The target is a short-chain dehydrogenase from Pedobacter sp. HMWF019.

Target sequence: MEKQPLYAAILNAGITYFGSHSEMQPSEFQRLLQTNVTSIVRITSQFVNHFETTQKEGGLMVVSSMAALFPVPYQAIYSGTKAFIMNFFNALSFELKNTKFSLTVYAPGGIATEMTQGEKFNDLKDWLMPVEQAAKEGIYALTTRKYNYIPGFINRVGSKLMKFLPKKFIVGQMAKTYRKSLKQSGH

Starting minibinder sequence: MSLELYKSLVEVFAKEFNLEIDSPYYDEENGIVEKTFKDGDREPLFIYIKNIDEEALEKLLELIFKN

Co-folded model of the target and the binder:
Amino acid sequence: MEKQPLYAAILNAGITYFGSHSEMQPSEFQRLLQTNVTSIVRITSQFVNHFETTQKEGGLMVVSSMAALFPVPYQAIYSGTKAFIMNFFNALSFELKNTKFSLTVYAPGGIATEMTQGEKFNDLKDWLMPVEQAAKEGIYALTTRKYNYIPGFINRVGSKLMKFLPKKFIVGQMAKTYRKSLKQSGH
Amino acid sequence: MSLELYKSLVEVFAKEFNLEIDSPYYDEENGIVEKTFKDGDREPLFIYIKNIDEEALEKLLELIFKN
């Protein structure tokens, strides 16, 4: 009978926000920081402590986002929290190098769900990844102890190529696209 | 992340390792803690956090690590 060699945990957290930051109340961004950052740091710290006391083999995966890779206009605080977690996991994983405990940052792009298949996302639907495929690639990343993993071949290649473009240019293009999607009341 | 992705991750893991899903704690407003069981050994743990304040986070940490 095969033994399960991996004590696995997957942290999937996030309040999202899409809109002008100036319209966001302090209680809203405080709760977003508490949920997206503080909770993940607290849980991760306890897992590390637990691993050190039990000496078990295991892996912890956090669900970040491709939004962690770039500043994202109209998702300024959200993309910031995802970048925070990526840096945190990336640094901490090297402190845990040569242990039986791995840290994985799973950074999906757009995923086709009931929420993303509505009218607000019609312009983006051709870029959405099926949720079952995203899940399969996520479990692959965890069980093979990937450091960082972006599901979808096109997204992996695209993210590597975008590193050679000026960040300000990429951010500017996102601002144009998202401003169109946001469609502020106008006259 | 969507609840759909979370549920799919749990389902894919359980299927890959032939595990039964058990959810000893469930709170859709603040988060979901699920365990997969096999053979009575220490189980993998999947955590979904939707929206959590400081008090709820303390309770969640006690739930995960008190055992």

All structures and binding outcomes here are computed, and none has been checked by experiment.

Problem: Round 1 makes Glu43→Asp and Leu57→Lys in the template, the best binder so far. Glu43 grazes target Tyr7, and Leu57 rests against target Ser39, Arg42 and Ile43. Are these substitutions harmful or helpful?

Solution: Very harmful, by prediction. The model cannot place this binder reliably, so contacts offer no explanation, though a charge beside nonpolar target Ile43 may be costly.

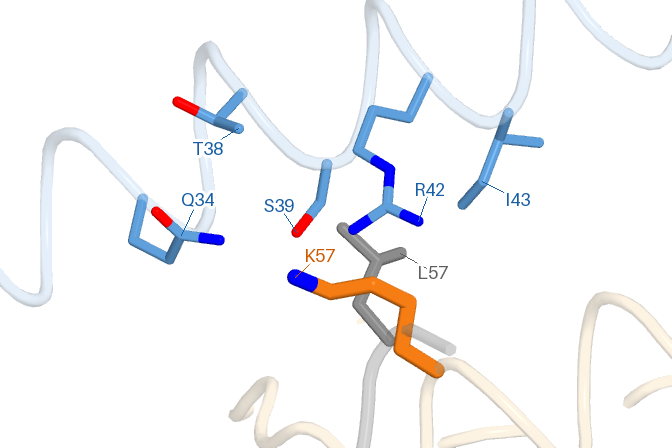
Leu57→Lys, with the old side chain gray, the new one orange, and target residues including Ser39, Arg42 and Ile43 blue. These views use one predicted model apiece and draw its polar contacts as dashes; a bond that most other predictions lack is treated as absent in the text.

Problem: Round 2 tries Leu57→Gln and Leu61→Phe in the binder's second helix, where both leucines touch target Arg42 and Ile43. Is association less stable?

Solution: Yes, modelled stability falls. Phe61 keeps the same partners, while Gln57 hydrogen-bonds to target Gln34 and leaves Ile43. Position 57 may prefer leucine's compact, nonpolar shape.

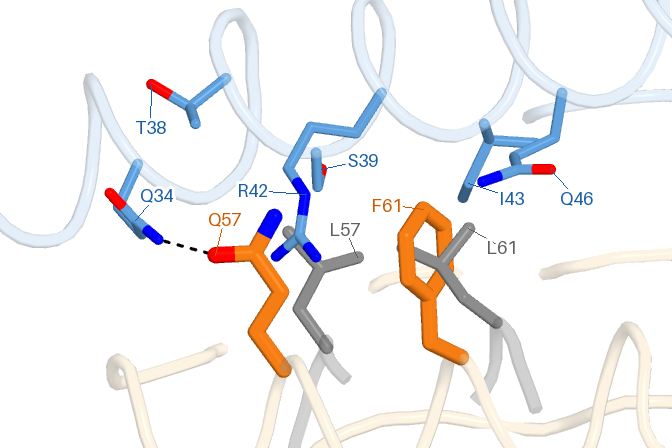
Leu57→Gln and Leu61→Phe beside target Gln34, Arg42, Ile43 and Gln46.

Problem: Round 3 pairs Arg42→Glu, at a binder position touching target Tyr7, with Leu57→Tyr, facing target Ser39, Arg42 and Ile43. Is this a stronger or weaker binder than the template?

Solution: Weaker, as computed. Glu42 forms a salt bridge with target Lys56, and Tyr57 hydrogen-bonds to target Arg42's backbone. However, binder Ile52 loses target Thr35, perhaps displaced by the bulky ring.

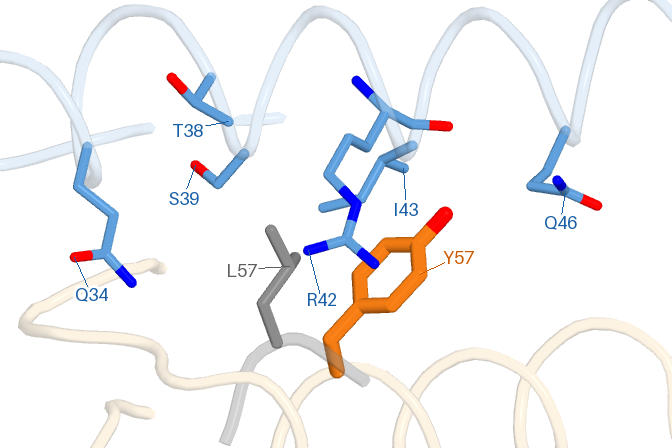
Leu57→Tyr near target Ser39, Arg42 and Ile43.

Problem: Round 4 combines Phe17→Tyr, Asp39→Phe, Glu54→Leu and Phe65→His. Phe17 touches target Thr143, Asp39 has no steady partner, Glu54 grazes target Gln34, and Phe65 lies against target Gln46, Phe47 and His50. Good idea or bad?

Solution: Bad; predicted binding drops. Tyr17 and Phe39 reach target Gln4 and Pro5, and Leu54 meets Gln34, but His65 only brushes Gln46. Losing the phenylalanine's packing may outweigh the gains.

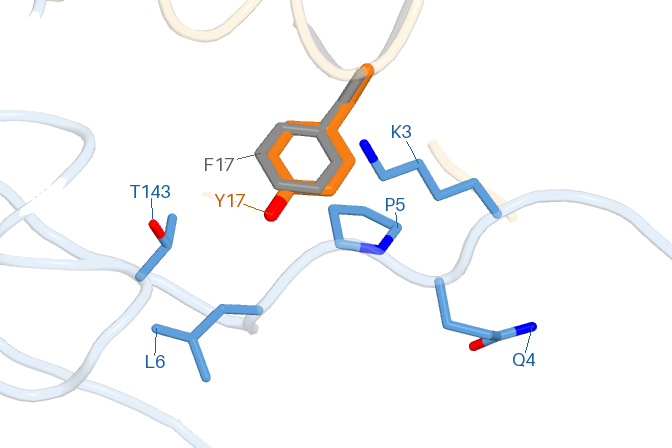
Phe17→Tyr with target Lys3, Gln4, Pro5 and Thr143.

Problem: Round 5 makes Ile52→Met and Glu54→Lys. Loop residue Ile52 touches target Thr35 and bonds to it through the backbone; Glu54 skims target Gln34. Say whether this raises binding.

Solution: It doesn't; computed binding falls. Met52 keeps the bond and shifts onto target Ser39, while Lys54 still skims Gln34. These contacts leave the loss unexplained.

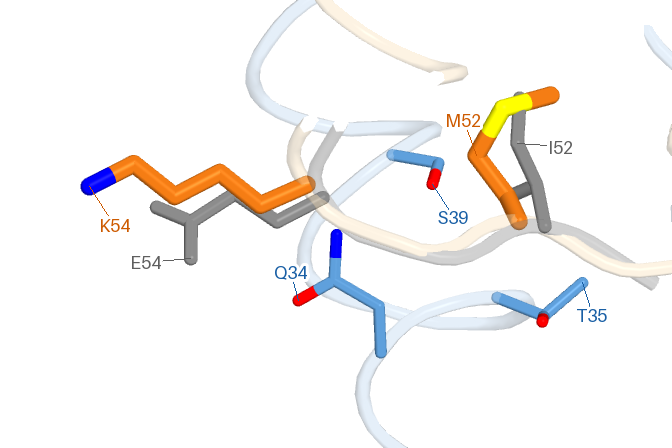
Ile52→Met and Glu54→Lys with target Gln34, Thr35 and Ser39.

Problem: Round 6 tries Asn51→Glu and Ile52→Ser. Asn51 touches target Ile15 and hydrogen-bonds to target Arg31, while Ile52 sits on Thr35. Does the pair harm or help the complex?

Solution: Neither; the prediction is roughly neutral. Glu51 forms a salt bridge with Arg31, possibly offsetting lost packing at Ser52, which retains only the backbone bond.

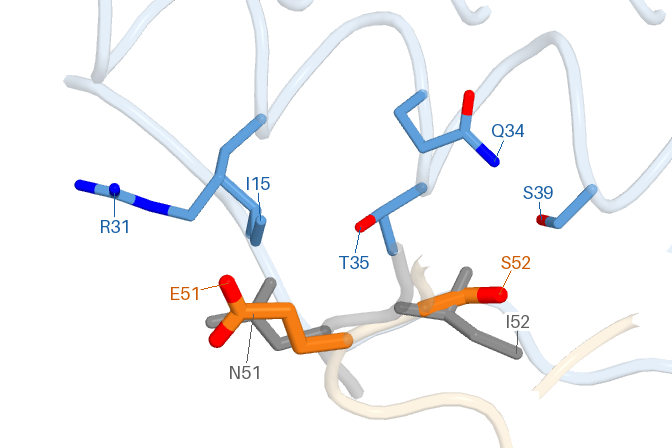
Asn51→Glu and Ile52→Ser beside target Ile15, Arg31 and Thr35.

Problem: Round 7 makes Leu5→Ser, Tyr48→Asn, Ile49→Met and Asn51→Val. First-helix Leu5 nestles among target Ile111, Val131, Ala134 and Ala135; the others contact target Asn12 through Ile15, plus Arg31. Does this destabilize association?

Solution: Yes, in the model. Asn48 hydrogen-bonds to target Asn12 and Met49 reaches target Ile43, but Val51 loses the Arg31 bond and Ser5 makes little contact. Vacating leucine's hydrophobic site is a plausible cause.

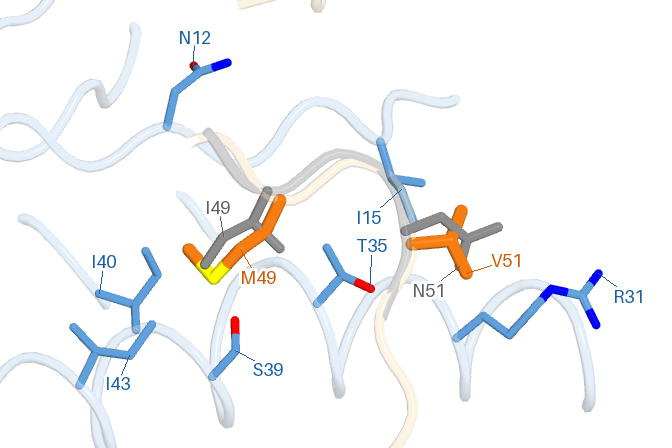
Ile49→Met and Asn51→Val near target Ile15, Arg31, Ser39 and Ile43.

Problem: Round 8 makes Asn51→Leu, beside target Ile15 and Arg31, and Phe65→Leu, beside target Gln46, Phe47 and His50. Stronger or weaker than the template?

Solution: Predicted to be weaker. Leu51 keeps its neighbors without the hydrogen bond, and Leu65 retains only Gln46. Either loss could matter.

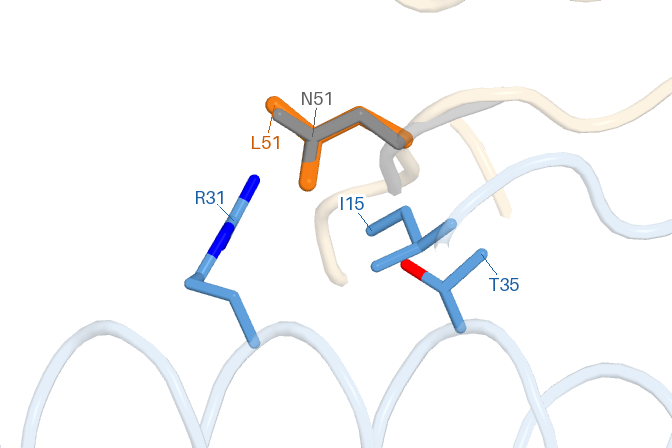
Asn51→Leu with target Ile15, Arg31 and Thr35.

Problem: Round 9 gives the binder Met1→Phe, Arg42→Tyr, Leu45→Glu and Leu57→Trp. The old residues' target partners include Val63, Tyr7, Phe47 and Ile43, respectively. Good or bad for binding?

Solution: Bad; expected binding drops sharply. No dependable arrangement emerges, so crowding by the rings and a poorly placed charge are only guesses.

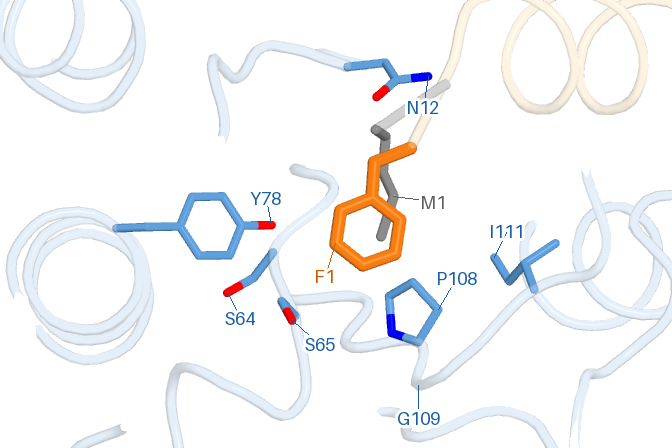
Met1→Phe near target Asn12, Pro108 and Ile111.

Problem: Round 10 combines Glu16→Asp, Leu45→Arg, Asp53→Tyr and Leu57→Met. Glu16 and Asp53 make little or no contact, while Leu45 touches target Phe47 and Leu57 meets the same target helix. Say whether binding rises.

Solution: It doesn't; modelled binding declines. Asp16 grazes target Ile139, Tyr53 meets target Arg31, and Met57 keeps leucine's partners. Arg45 preserves its backbone bonds but loses Phe47, suggesting that this position needs a nonpolar side chain.

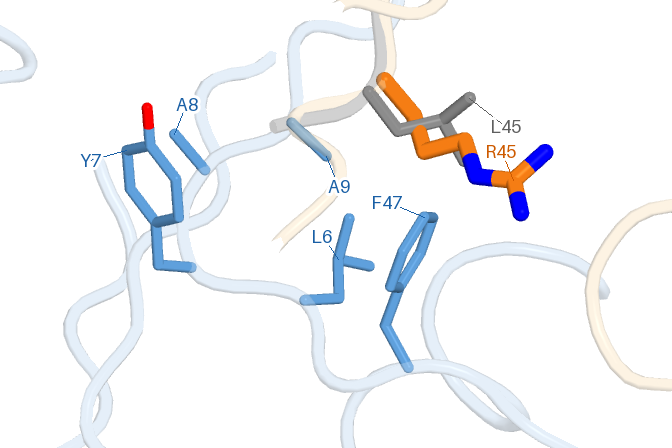
Leu45→Arg beside target Ala8 and Phe47.

Problem: Round 11 makes Glu43→Met and Ile47→Trp in the binder's third strand. Glu43 brushes target Tyr7; Ile47 touches target Leu11 and pairs with the backbone on either side. Harmful or helpful?

Solution: Harmful, by prediction. Met43 reaches target Gln4 and Trp47 adds target Ile43 and Phe47, yet binder Phe13 and Ile52 lose packing. Tryptophan may wedge the surfaces apart.

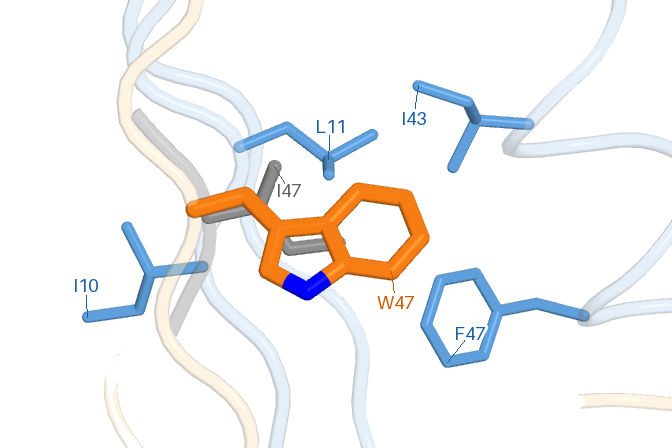
Ile47→Trp among target Leu11, Ile43 and Phe47.

Problem: Round 12 tries Pro44→Ala and Ile52→Tyr. Pro44 skims target Tyr7 and Ala8, and Ile52 rests on target Thr35. Is association less stable?

Solution: No, it is predicted to be more stable, and this becomes the template. Tyr52 keeps the backbone bond, spreads across target Gln34, Thr35, Thr38 and Ser39, and hydrogen-bonds to target Arg42. A broad ring with a polar tip seems suited to this helix face. Ala44 only grazes Ala8, but removing proline may also improve the strand's geometry.

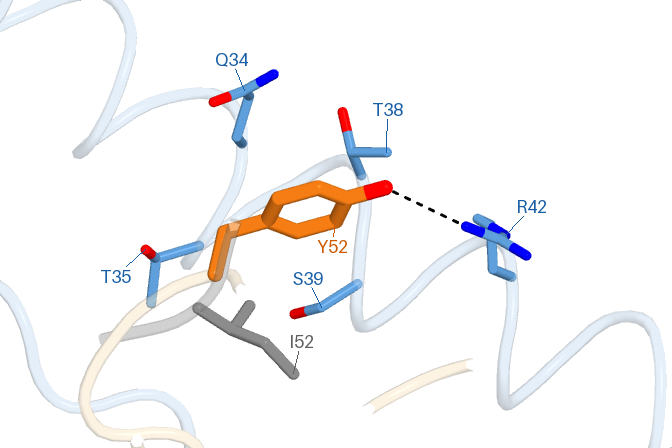
Ile52→Tyr with target Gln34, Thr35, Thr38, Ser39 and Arg42.

Problem: Round 13 makes Met1→Gln, Glu43→Tyr, Leu45→Val and Leu61→Glu. In this template Met1 grazes target Ile111, Glu43 contacts target Tyr7 and Ala8, Leu45 touches target Phe47, and Leu61 meets target Ile43 and Gln46. Stronger or weaker?

Solution: Stronger, as computed, and all four carry forward. Tyr43 pairs with the backbone of target Pro5 and Tyr7, Val45 adds target Leu6, and Glu61 forms a salt bridge with target Arg42. Gln1 hardly participates. Longer strand pairing and complementary charge may both contribute.

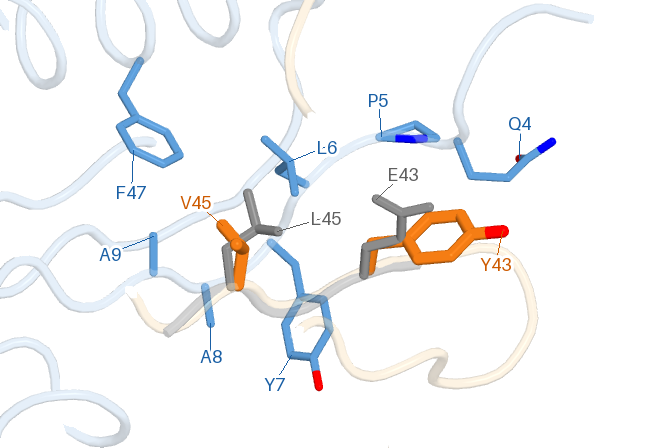
Leu45→Val and Glu43→Tyr along target Pro5, Leu6, Tyr7 and Phe47.

Problem: Round 14 combines Leu9→Arg, Phe46→Tyr, Ile47→Val and Leu63→Phe. Leu9 sits among target Ile10, Ala135, Gly138 and Ile139, and Phe46 shares both isoleucines. Ile47 touches target Leu11 and Phe47; Leu63 lacks a steady partner. Good idea or bad?

Solution: Bad; predicted affinity plunges. Tyr46 hydrogen-bonds to target Asn12 and Phe63 brushes target Lys3, but Val47 loses Phe47 and Arg9 abandons leucine's pocket, which is probably too nonpolar for it.

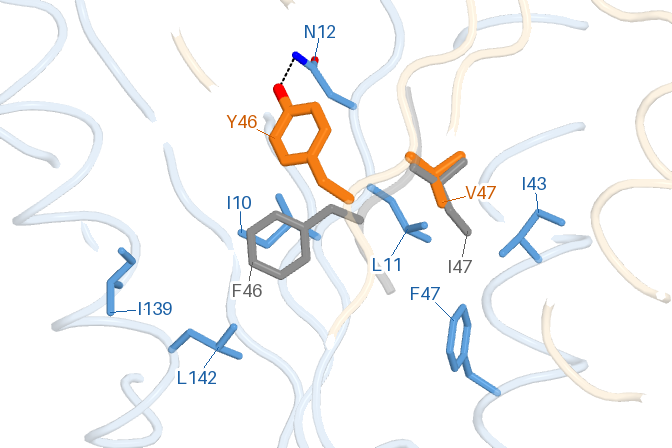
Ile47→Val and Phe46→Tyr near target Ile10, Leu11, Asn12 and Phe47.

Problem: Round 15 makes Glu16→Gln and Tyr48→Asn. Glu16 skims target Ile139, and Tyr48 leans on target Asn12. Say whether this raises binding.

Solution: It does in the model, and both substitutions join the template. Gln16 still skims Ile139, while Asn48 hydrogen-bonds to Asn12 and binder Lys50 gains bonds to target Gly14 and Arg31. A small amide may suit this polar spot, with any benefit masked by the other changes in round 7.

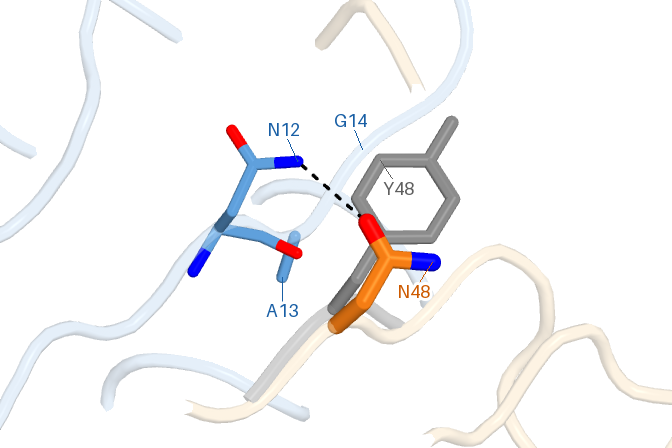
Tyr48→Asn beside target Asn12, Ala13 and Gly14.

Problem: Round 16 tries Gln16→Phe, Asp41→Ser, Asn48→Thr and Phe65→Met. Gln16 and Asp41 make glancing contacts, Asn48 bonds to target Asn12, and Phe65 touches target Leu6, Gln46, Phe47 and His50. Harmful or helpful?

Solution: Very harmful, as modelled. Phe16 gains target Ile139 and Thr143, Ser41 stays peripheral, and Thr48 still bonds to Asn12. Met65 loses most of the packing, again suggesting that phenylalanine fits best there.

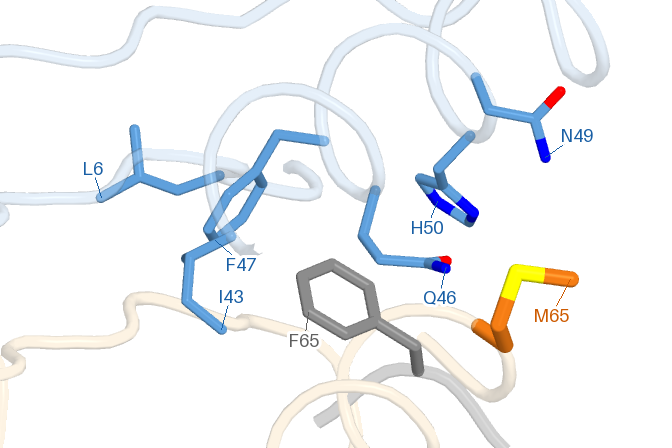
Phe65→Met with target Leu6, Gln46, Phe47 and His50.

Problem: Round 17 makes Leu9→Asn and Asp41→Thr. Leu9 fills the pocket between target Ile10 and Ile139, and Asp41 grazes target Gln4 and Pro5. Does association become less stable?

Solution: Yes, far less, by prediction. Thr41 keeps the same light contacts, whereas Asn9 loses target Gly138 and Ile139. A polar group in this pocket is the likelier cause, though binder Asp39 also loses its bond to target Tyr7.

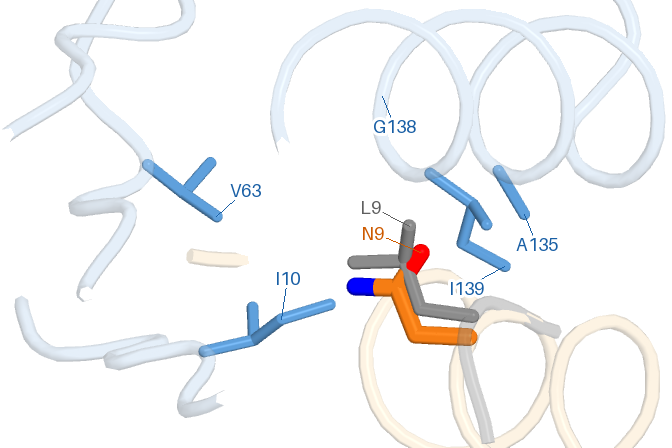
Leu9→Asn among target Ile10, Ala135, Gly138 and Ile139.

The best design comes from round 15 and is predicted to bind far better than the start. It carries Met1→Gln, Glu16→Gln, Glu43→Tyr, Pro44→Ala, Leu45→Val, Tyr48→Asn, Ile52→Tyr and Leu61→Glu.

Final sequence: QSLELYKSLVEVFAKQFNLEIDSPYYDEENGIVEKTFKDGDRYAVFINIKNYDEEALEKLEELIFKN

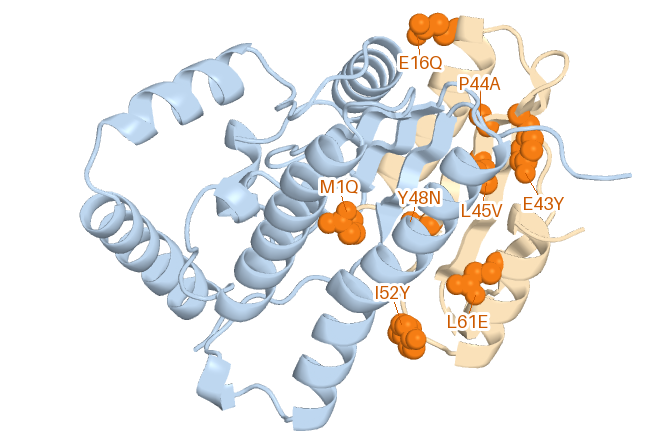
The final complex, with the target pale blue, the binder pale orange and the changed side chains as orange spheres.

Because substitutions came in groups, preferences at single positions are inferences. The predictions favor a binder strand, residues 43 to 49, paired with the target backbone from Pro5 to Gly14, with moderate-sized hydrophobic side chains at 45 and 47 and a small amide at 48. They favor leucines at binder positions 5 and 9 against the nonpolar surface around target Ala135, and phenylalanine at 65 beside target Phe47 and His50. Around target Arg42, they favor tyrosine at binder position 52, leucine at 57, and glutamates at 54 and 61. They disfavor polar or charged side chains at binder positions 5, 9 and 45, tryptophan at 47, and every tested replacement of Leu57 or Phe65.